# Replacements in an antibody Fv against a DUF2116 zinc-ribbon protein

The target is a DUF2116 family Zn-ribbon domain-containing protein from unclassified Candidatus Bathyarchaeota.

Target sequence: MAEAAGRWVKLRGYVCIVCGKKMWATRKPEFCVKCKSNVIRKTKEYRLACDNRACKHNSEGRYCKLKEPRIEGGECLSFEPREKK

Starting Fv, numbered sequentially along each chain: VH: EVQLQESGPSLVKPSQTLSLTCSVTGDSSDIIVWSWIRKFPGNKLEYMGYILFDGDTYYHPSLKSRISITRDTSKNQYYLQLNSVTTEDTATYYCASNAGQVWGAGTTVTVSS VL: DIVLTQSPATLSVTPGDSVSLSCRASQSIGTSLHWYQQKSHESPRLLIKYASTLESGIPSRFSGSGSGTDFTLSINSVETEDFGMYFCQQVRSLPFTFGGGTKLEIK

Predicted starting complex, target first:
């Protein structure tokens, strides 16, 4: 199945020109989630949706904080475990 | 809180290039869109264009042939360059966040021989 | 470009009066209209966003209404600090455009 069934989904950056809100989606939002403006532009950024909470680079089980995580053969080479007590 | 301050020459001769700097202080980490807006004598405002955090730009169609908006991220500065100016470019120039959320103090530029 | 027409050009009032300023768009912009105040020797200040949403820190005597092509900024009981220029701006499509302004002055 597609990467949506796997661990990672590639998100494209978008920005509301009116209020500056950054958004991350697979395709252009119709409206800004903050101010409801329809003046939305695609940016040059990408983010990976990632559910691996064990990784120190993971934000709340939702996405990777790294700009360009290295993924090869279905495995994240940029994985670093969170510190445990 | 963010503060914007424009700087540059107050007098420019016709046919020369107008160059202005927007210096940003305070917490600007959430500001993604940086705009230039000018106000002509007689209180007419014109949205000139923007630069995004990633360097992508937009220019008003009437200015596209002679405007350039650039940035230096290490200095937290944004630049306006307007080529081949005429007396009709006499205005107060503002930088602003987003569509006009926060404005700089403005700098008045006169184009005259 | 979307043209915004503000009226009246000048409005002379006594402090304590209530006033309304008009902004009309050349085509529908929904509620994508901002209002700004600019006093002498100051930069513009955002008052109202999206036709009716009061910006944080702006006195409640300011309010906005309208949608589509007709918009109104209202000032309930004008104070001496309110005199100056008022501009509307459409944020529906690029290039964003401004109205010609209304000057609010003391009678």
């Amino acid at each position: 199945m597609a990467e949506a069934a796997g661990r990672w989904v590639k998100l494209r950056g978008y920005v509301c020109i009116v209020c500056g809100k950054k958004m991350w989606a697979t395709r252009k939002p119709e409206f800004c989630v903050k101010c409801k403006s329809n003046v939305i532009r695609k940016t040059k950024e990408y983010r990976l949706a990632c559910d691996n909470r064990a990784c120190k680079h993971n934000s709340e089980g939702r996405y990777c904080k790294l700009k360009e995580p290295r993924i090869e053969g279905g495995e994240c080479l940029s994985f670093e475990p969170r510190e445990k007590k | 809180e963010v503060q914007l301050q424009e700087s540059g020459p107050s007098l420019v001769k016709p046919s020369q290039t107008l160059s202005l700097t927007c210096s940003v202080t305070g917490d600007s980490s959430d500001i993604i869109v940086w705009s230039w807006i000018r106000k002509f004598p007689g209180n007419k405002l014109e949205y000139m264009g923007y630069i995004l955090f990633d360097g992508d730009t937009y220019y008003h169609p009437s200015l596209k042939s002679r405007i350039s908006i650039t940035r230096d991220t290490s200095k937290n500065q944004y630049y306006l360059q307007l080529n081949s100016v005429t007396t009709e470019d006499t205005a107060t120039y503002y930088c602003a966040s987003n569509a006009g959320q926060v404005w700089g103090a403005g700098t008045t530029v006169t184009v005259s021989s | 470009d979307i043209v915004l027409t503000q009226s009246p050009a000048t409005l002379s009032v006594t402090p304590g009066d209530s006033v309304s300023l008009s902004c009309r768009a050349s085509q529908s912009i929904g509620t994508s209209l901002h209002w700004y105040q600019q006093k002498s020797h100051e930069s513009p200040r955002l008052l109202i966003k999206y036709a009716s949403t009061l910006e944080s820190g702006i006195p409640s005597r300011f309010s906005g209404s309208g949608s589509g092509t007709d918009f109104t900024l209202s000032i309930n009981s004008v104070e001496t600090e309110d005199f100056g220029m008022y501009f509307c701006q459409q944020v529906r499509s690029l290039p964003f455009t401004f109205g010609g302004g209304t000057k609010l002055e003391i009678k």

All structures and effects on binding described here come from computation, with no experimental measurement behind them.

## Round 1: heavy-chain Ile32 to Val

Heavy-chain Ile32 in CDR-H1, which rests against target Val15, Gly20 and Lys22, becomes Val. The variant outperforms the starting design in silico and becomes the baseline. Val32 keeps the Gly20 contact, and light-chain Arg92 gains a backbone hydrogen bond to target Asn38. A smaller side chain may let the loop settle more comfortably.

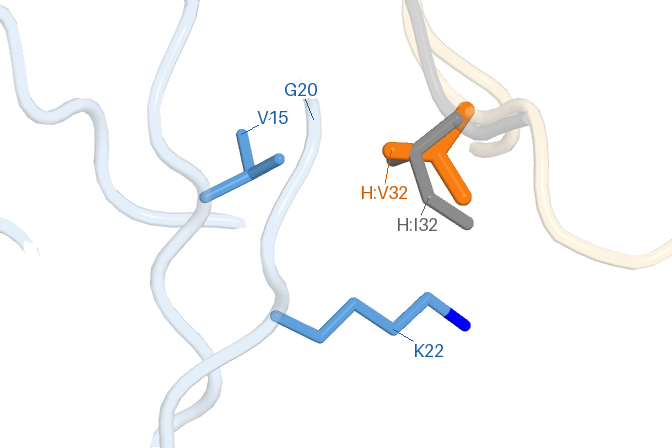
Heavy-chain Ile32 (gray) to Val (orange), with target Val15, Gly20 and Lys22 in blue. Only one of the repeated predictions is pictured each time, with dashes for its possible hydrogen bonds; the description keeps to bonds found in a majority of the models.

## Round 2: heavy-chain Asn98 to Gly

Gly replaces heavy-chain Asn98 in CDR-H3, which touches target Cys19 and hydrogen-bonds to its backbone. Predicted stability is about unchanged, so the baseline stands. Gly98 only grazes target Ile17 and Val18, suggesting that the lost bond contributes little overall.

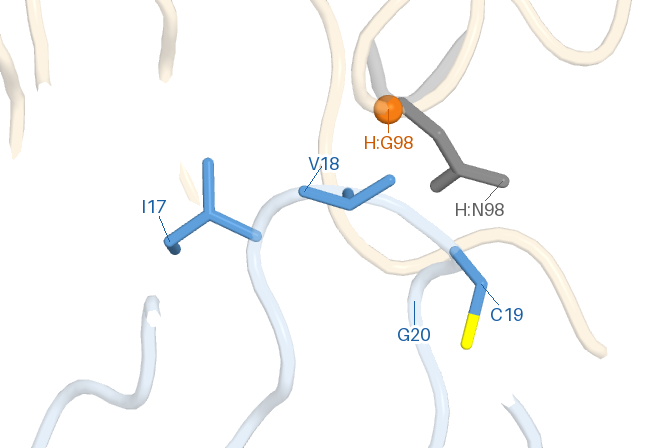
Heavy-chain Asn98 to Gly, beside target Ile17 through Gly20.

## Round 3: heavy-chain Asp54 to Ile

Heavy-chain Asp54 in CDR-H2 contacts target Thr43 and Lys44, hydrogen-bonding to the Lys44 backbone. Ile here is predicted to destabilize the complex and is dropped. It touches target Thr43 and Glu45, while light-chain Arg92 loses target Asn38. A likely cause is that a hydrocarbon side chain cannot supply the hydrogen bond.

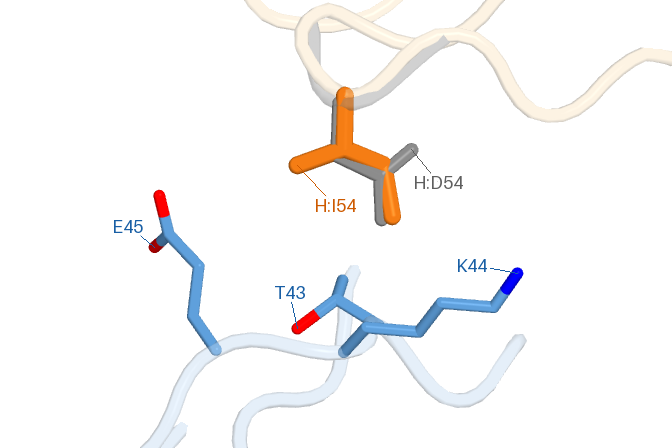
Heavy-chain Asp54 to Ile, near target Thr43, Lys44 and Glu45.

## Round 4: heavy-chain Leu52 to Phe, Asp54 to Glu, Asn98 to Tyr; light-chain Phe96 to Met

In the baseline, heavy-chain Leu52 meets target Val15, Asp54 meets Thr43 and Lys44, and Asn98 meets Cys19. Light-chain Phe96 covers target Ile17, Val18 and Val39. The combination underperforms heavily in silico and is discarded. No reliable bound arrangement emerges, so crowding by three larger residues is only a guess.

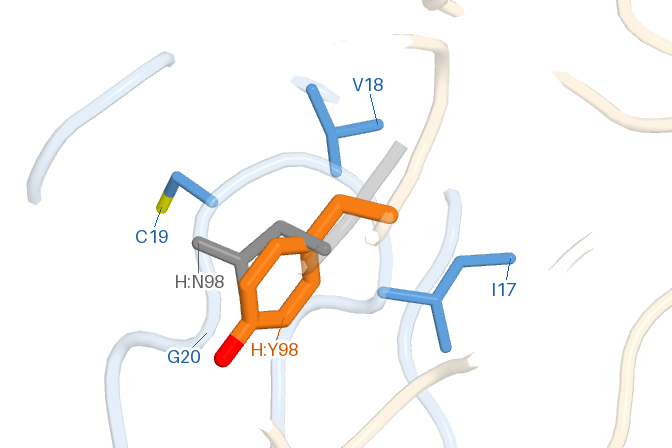
Heavy-chain Asn98 to Tyr, with target Ile17 through Gly20.

## Round 5: light-chain Leu94 to Gln

Light-chain Leu94 in CDR-L3, lying against target Val39, becomes Gln. The variant performs about equally in silico and is not kept. Gln still touches Val39, and heavy-chain Tyr50 and Thr57 gain hydrogen bonds to target Arg41. Two losses may offset this: heavy-chain Ala99's bond to target Val18 and light-chain Tyr50's contact with target Ser37.

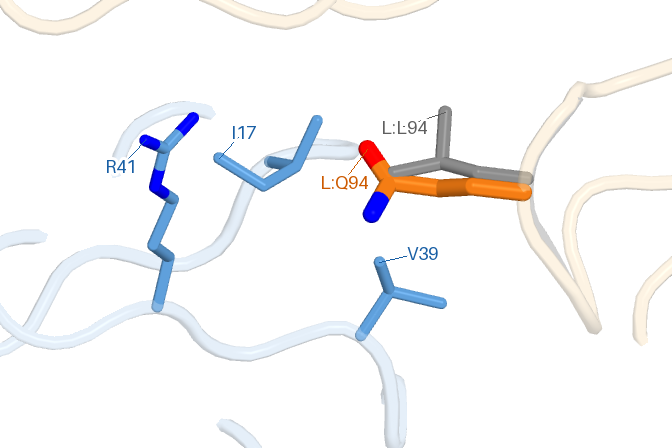
Light-chain Leu94 to Gln, near target Ile17, Val39 and Arg41.

## Round 6: heavy-chain Asp56 to Glu

Heavy-chain Asp56 in CDR-H2 forms a salt bridge with target Lys44. Lengthening it to Glu is predicted to be neutral, and the baseline stays. Glu keeps the bridge and adds packing against Lys44, while light-chain Tyr50 loses target Ser37. Either acid apparently serves.

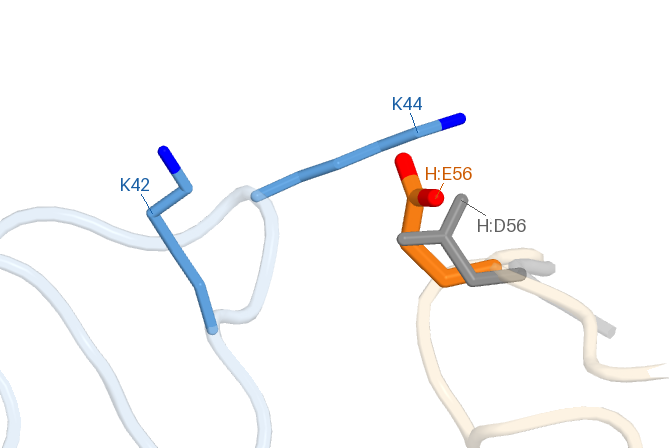
Heavy-chain Asp56 to Glu, with target Lys42 and Lys44.

## Round 7: light-chain Tyr50 to His

His replaces light-chain Tyr50 in CDR-L2, which touches target Val18, Cys35 and Ser37. This is predicted to stabilize the complex and enters the baseline. His50 retains only the Cys35 contact. The smaller ring may fit more easily here, but the contacts do not explain the gain.

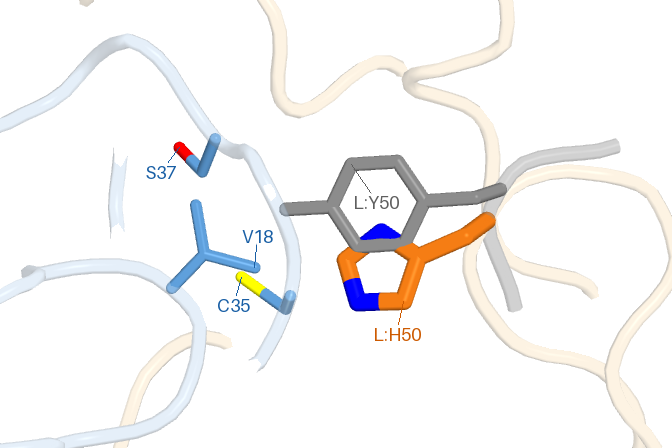
Light-chain Tyr50 to His, beside target Val18, Cys35 and Ser37.

## Round 8: heavy-chain Ala99 to Ser

Heavy-chain Ala99 in CDR-H3 sits against target Val18, their backbones joined by a hydrogen bond. With Ser here, the design roughly matches the baseline in silico and is not adopted. Ser bonds to the target Ile17 backbone instead, and heavy-chain Leu52 gains contact with Ile17, apparently an even trade.

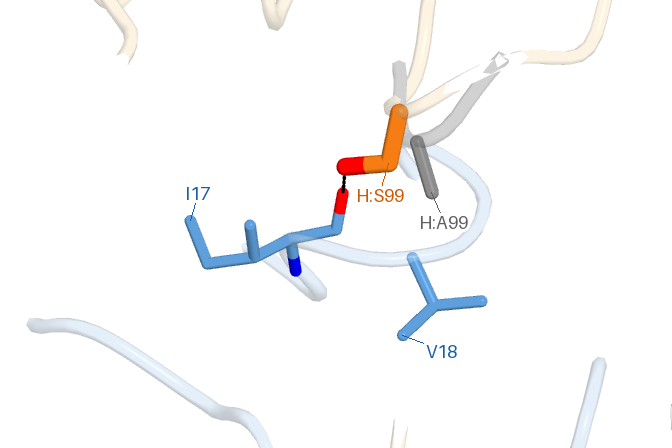
Heavy-chain Ala99 to Ser, with target Ile17 and Val18.

## Round 9: heavy-chain Tyr50 to His, Asp54 to Phe; light-chain Arg92 to Met, Phe96 to Leu

Heavy-chain Tyr50 contacts target Ile17, and Asp54 holds the target Lys44 backbone. Light-chain Arg92 meets target Asn38, and Phe96 spans Ile17, Val18 and Val39. Replacing all four is predicted to destabilize the complex severely, so none is kept. The Fv cannot be placed with confidence. Altering two rings around Ile17 while removing Asp54 may be responsible.

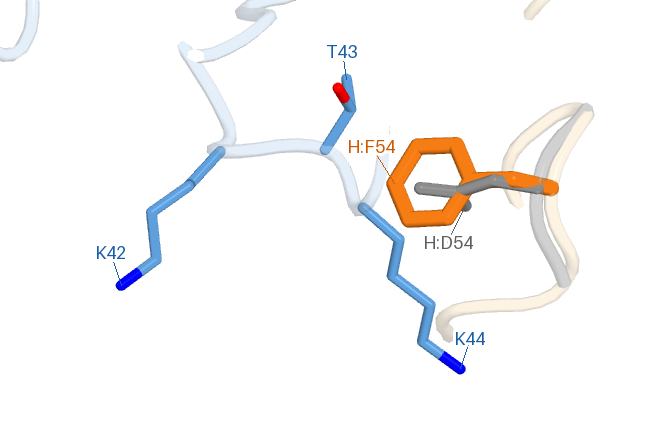
Heavy-chain Asp54 to Phe, near target Lys42, Thr43 and Lys44.

## Round 10: heavy-chain Phe53 to Glu; light-chain Val91 to Leu, Leu94 to Val, Phe96 to Val

Heavy-chain Phe53 lies across target Lys22, Thr43 and Glu45, while the three CDR-L3 residues together cover target Ile17, Val18 and Val39. The variant underperforms by a wide margin in silico and is set aside.

Heavy-chain Glu53 forms a salt bridge with target Lys22 but approaches the like-charged Glu45. Light-chain Leu91 keeps target Val18 and adds a backbone bond to Ser37, whereas Val94 and Val96 scarcely reach the target. Repulsion and thinner hydrophobic packing plausibly outweigh the new contacts, though no replacement is isolated.

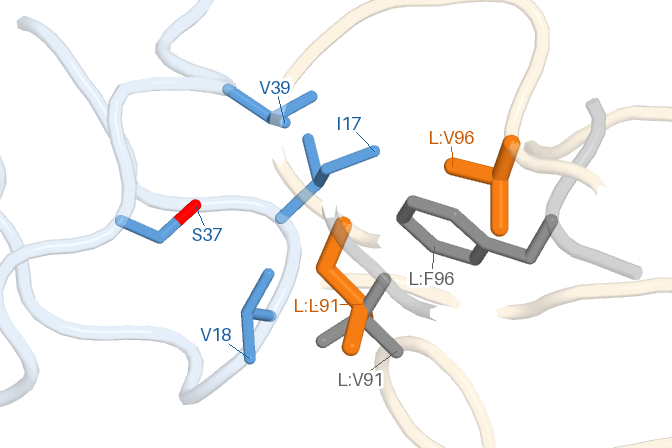
Light-chain Val91 to Leu and Phe96 to Val, with target Ile17, Val18, Ser37 and Val39.

## Round 11: heavy-chain Phe53 to Ile, Ala99 to Leu; light-chain Arg92 to Ser, Ser93 to Pro

Heavy-chain Phe53 touches target Lys22, Thr43 and Glu45, and Ala99 bonds to Val18. Light-chain Arg92 bonds to target Asn38, and Ser93 brushes Val39. Strong destabilization is predicted, and the baseline holds. Without a trustworthy modelled complex the cause is uncertain, though leucine's bulk or proline's backbone restriction could contribute.

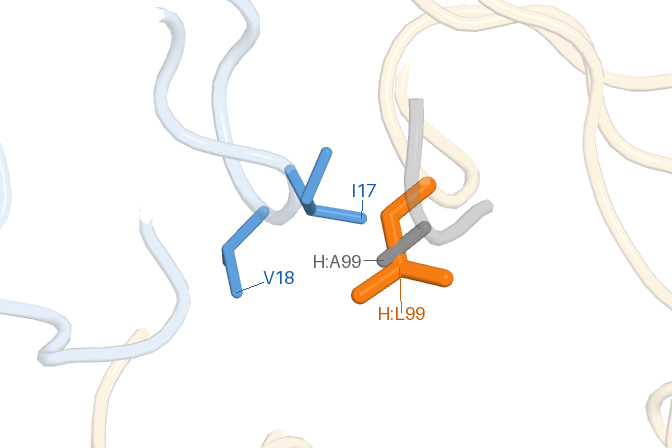
Heavy-chain Ala99 to Leu, beside target Ile17 and Val18.

## Round 12: light-chain Arg92 to His

Light-chain Arg92 in CDR-L3, which contacts target Asn38 and bonds to it through its own backbone, becomes His. Predicted stability hardly moves, and Arg stays. His only skims target Asn38 and Val39, so this interaction seems dispensable.

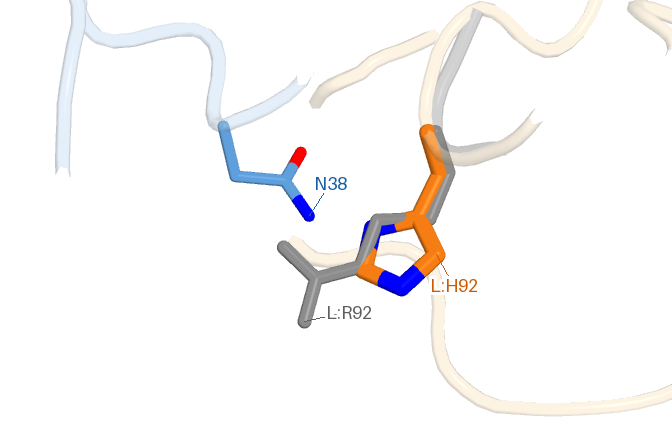
Light-chain Arg92 to His, with target Asn38.

## Round 13: light-chain Arg92 to Lys

The same light-chain Arg92, against target Asn38, now becomes Lys. The result is level with the baseline in silico and is not carried forward. Lys preserves both the packing and the backbone bond, consistent with a tolerant position.

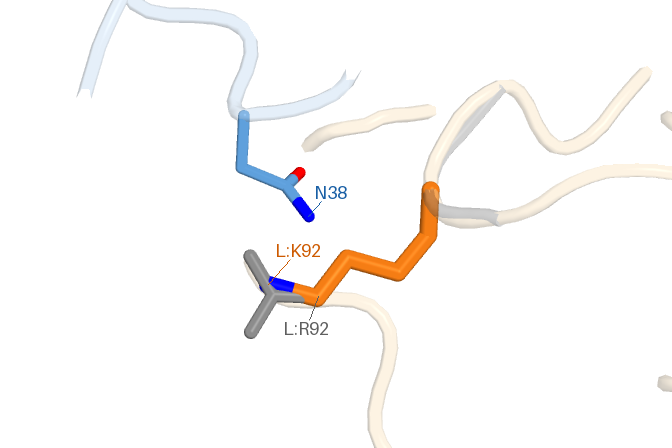
Light-chain Arg92 to Lys, with target Asn38.

## Round 14: heavy-chain Val33 to Met, Phe53 to Leu, Asn98 to Thr, Ala99 to Lys

Heavy-chain Val33 touches target Ile17, Phe53 covers Lys22, Thr43 and Glu45, and Asn98 and Ala99 bond to Cys19 and Val18 respectively. In silico this set greatly underperforms and is rejected. It yields no dependable binding geometry. Long Met and Lys side chains may obstruct the approach to target Ile17 and Val18.

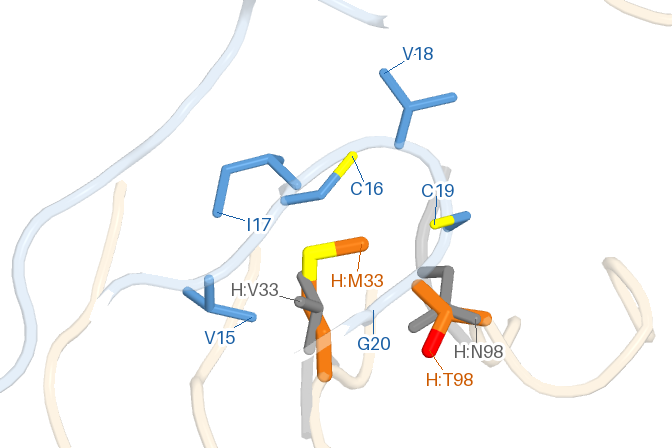
Heavy-chain Asn98 to Thr and Val33 to Met, along target Val15 through Gly20.

## Round 15: heavy-chain Val32 to Gly, Asn98 to Gly, Ala99 to Ser; light-chain His50 to Tyr

In the current baseline, heavy-chain Val32 touches target Gly20 and Lys22, while Asn98 and Ala99 bond to Cys19 and Val18. Light-chain His50 contacts target Cys35. Together the replacements are predicted to stabilize the complex, and all four enter the baseline.

Heavy-chain Gly32 makes a backbone-to-backbone hydrogen bond with target Gly20. Gly98 makes only faint contact, and Ser99 bonds to the target Val18 backbone through both its backbone and its hydroxyl. Heavy-chain Ser29 gains a backbone bond to target Lys22, and Asp30 a salt bridge with Lys21. The restored light-chain Tyr50 touches target Ser37, while CDR-L3 loses packing against Asn38 and Val39.

Smaller residues probably let the heavy-chain loops approach the target backbone. Gly98 and Ser99 are each neutral alone, so the gain could come from Gly32 or from cooperation among the replacements.

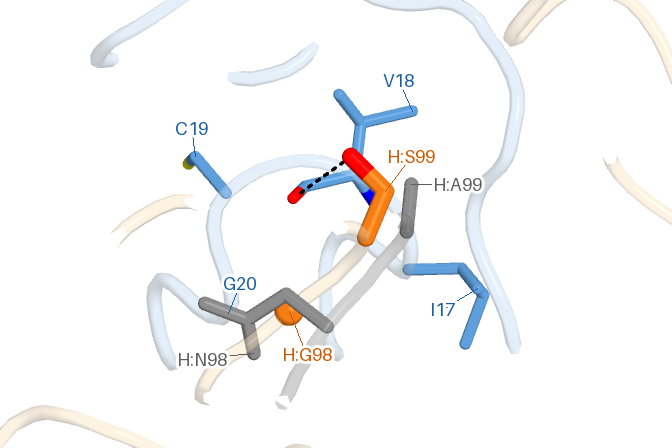
Heavy-chain Asn98 to Gly and Ala99 to Ser, beside target Ile17 through Gly20.

## Round 16: heavy-chain Asp54 to Asn

Heavy-chain Asp54, now touching target Thr43, Lys44 and Glu45 and bonding to the Lys44 backbone, becomes Asn. A large destabilization is predicted, so Asp remains. Like Ile, Asn loses Lys44, and heavy-chain Asp30 also loses its backbone bond to target Lys22. Since Asn is similar in size to Asp, the carboxylate itself seems to matter.

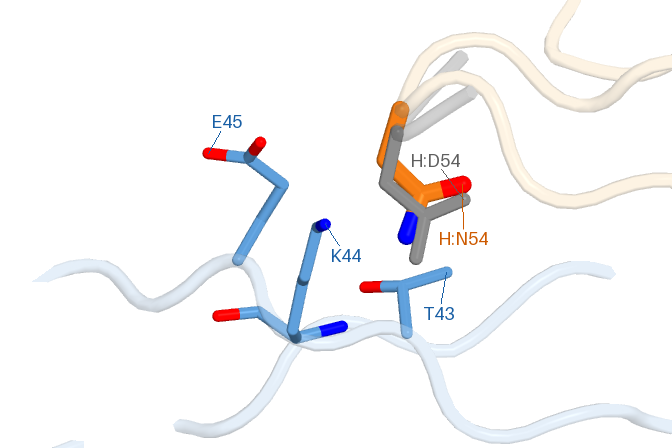
Heavy-chain Asp54 to Asn, near target Thr43, Lys44 and Glu45.

## Round 17: heavy-chain Leu52 to Asp

Asp replaces heavy-chain Leu52, a CDR-H2 residue resting on target Val15. The variant sharply underperforms in silico and is dropped. Asp52 forms a salt bridge with target Arg41, but heavy-chain Asp54 loses its packing against target Glu45 while lying close to its negative charge. The bridge probably cannot repay the lost hydrophobic contact and added repulsion.

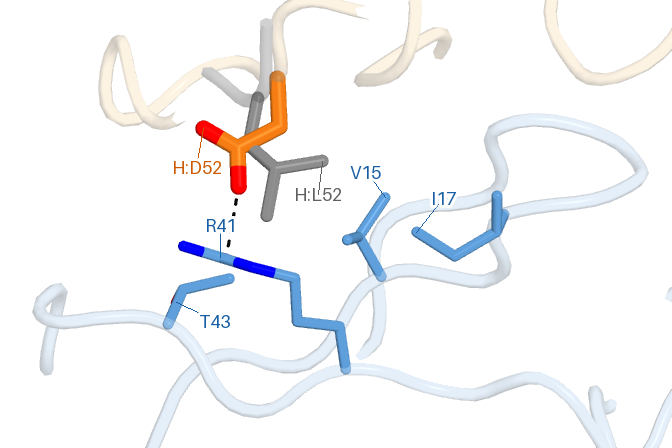
Heavy-chain Leu52 to Asp, with target Val15, Ile17, Arg41 and Thr43.

## Round 18: heavy-chain Ser99 to Met

Heavy-chain Ser99, doubly hydrogen-bonded to target Val18, becomes Met. This is predicted to destabilize the complex, and the baseline is retained. Met keeps the backbone bond and contacts target Ile17 and Val18. The missing hydroxyl bond or the extra bulk likely costs more than this packing returns.

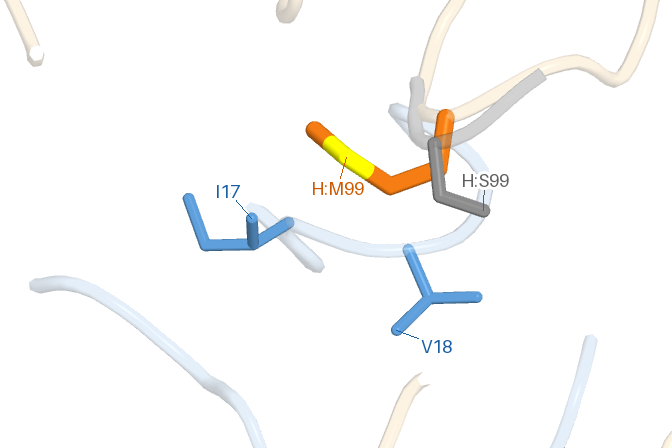
Heavy-chain Ser99 to Met, beside target Ile17 and Val18.

## The final design

The best design comes from round 15 and far outperforms the start in silico, with moderate confidence in its modelled interface. Its net replacements are heavy-chain Ile32 to Gly, Asn98 to Gly and Ala99 to Ser.

Final Fv: VH: EVQLQESGPSLVKPSQTLSLTCSVTGDSSDIGVWSWIRKFPGNKLEYMGYILFDGDTYYHPSLKSRISITRDTSKNQYYLQLNSVTTEDTATYYCASGSGQVWGAGTTVTVSS VL: DIVLTQSPATLSVTPGDSVSLSCRASQSIGTSLHWYQQKSHESPRLLIKYASTLESGIPSRFSGSGSGTDFTLSINSVETEDFGMYFCQQVRSLPFTFGGGTKLEIK

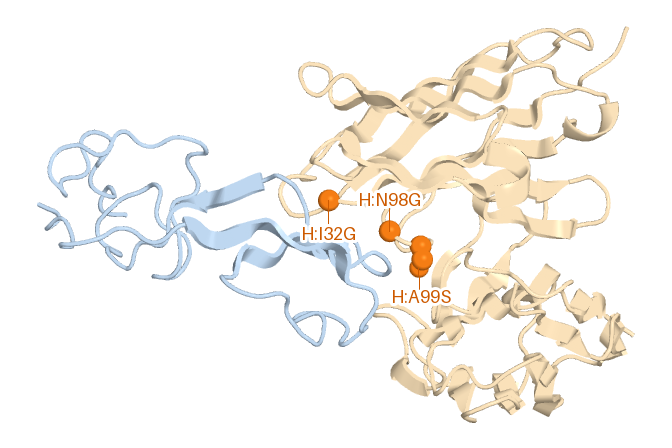
The final complex, with the target pale blue, the Fv pale orange and side chains that differ from the start as orange spheres.

## What this target wants from a binder

The predictions favor small residues facing target Val18 through Gly20. Heavy-chain Gly32, Gly98 and Ser99, taken together, allow hydrogen bonding to the target backbone, with heavy-chain Asp30 pairing with target Lys21 nearby.

They also favor hydrophobic cover for target Val15, Ile17 and Val18, supplied by heavy-chain Val33, Tyr50 and Leu52 and light-chain Val91 and Phe96. Beside target Thr43 through Glu45, heavy-chain Phe53 provides an aromatic surface and Asp54 a hydrogen-bonding carboxylate. Single replacements support Leu52 and Asp54 most directly, while light-chain positions 92 and 94 and heavy-chain position 56 tolerate those tried.

On the heavy chain, the predictions argue against an acid at 52, an uncharged residue at 54 and bulk at 99, even when the replacement brings a new salt bridge or extra packing.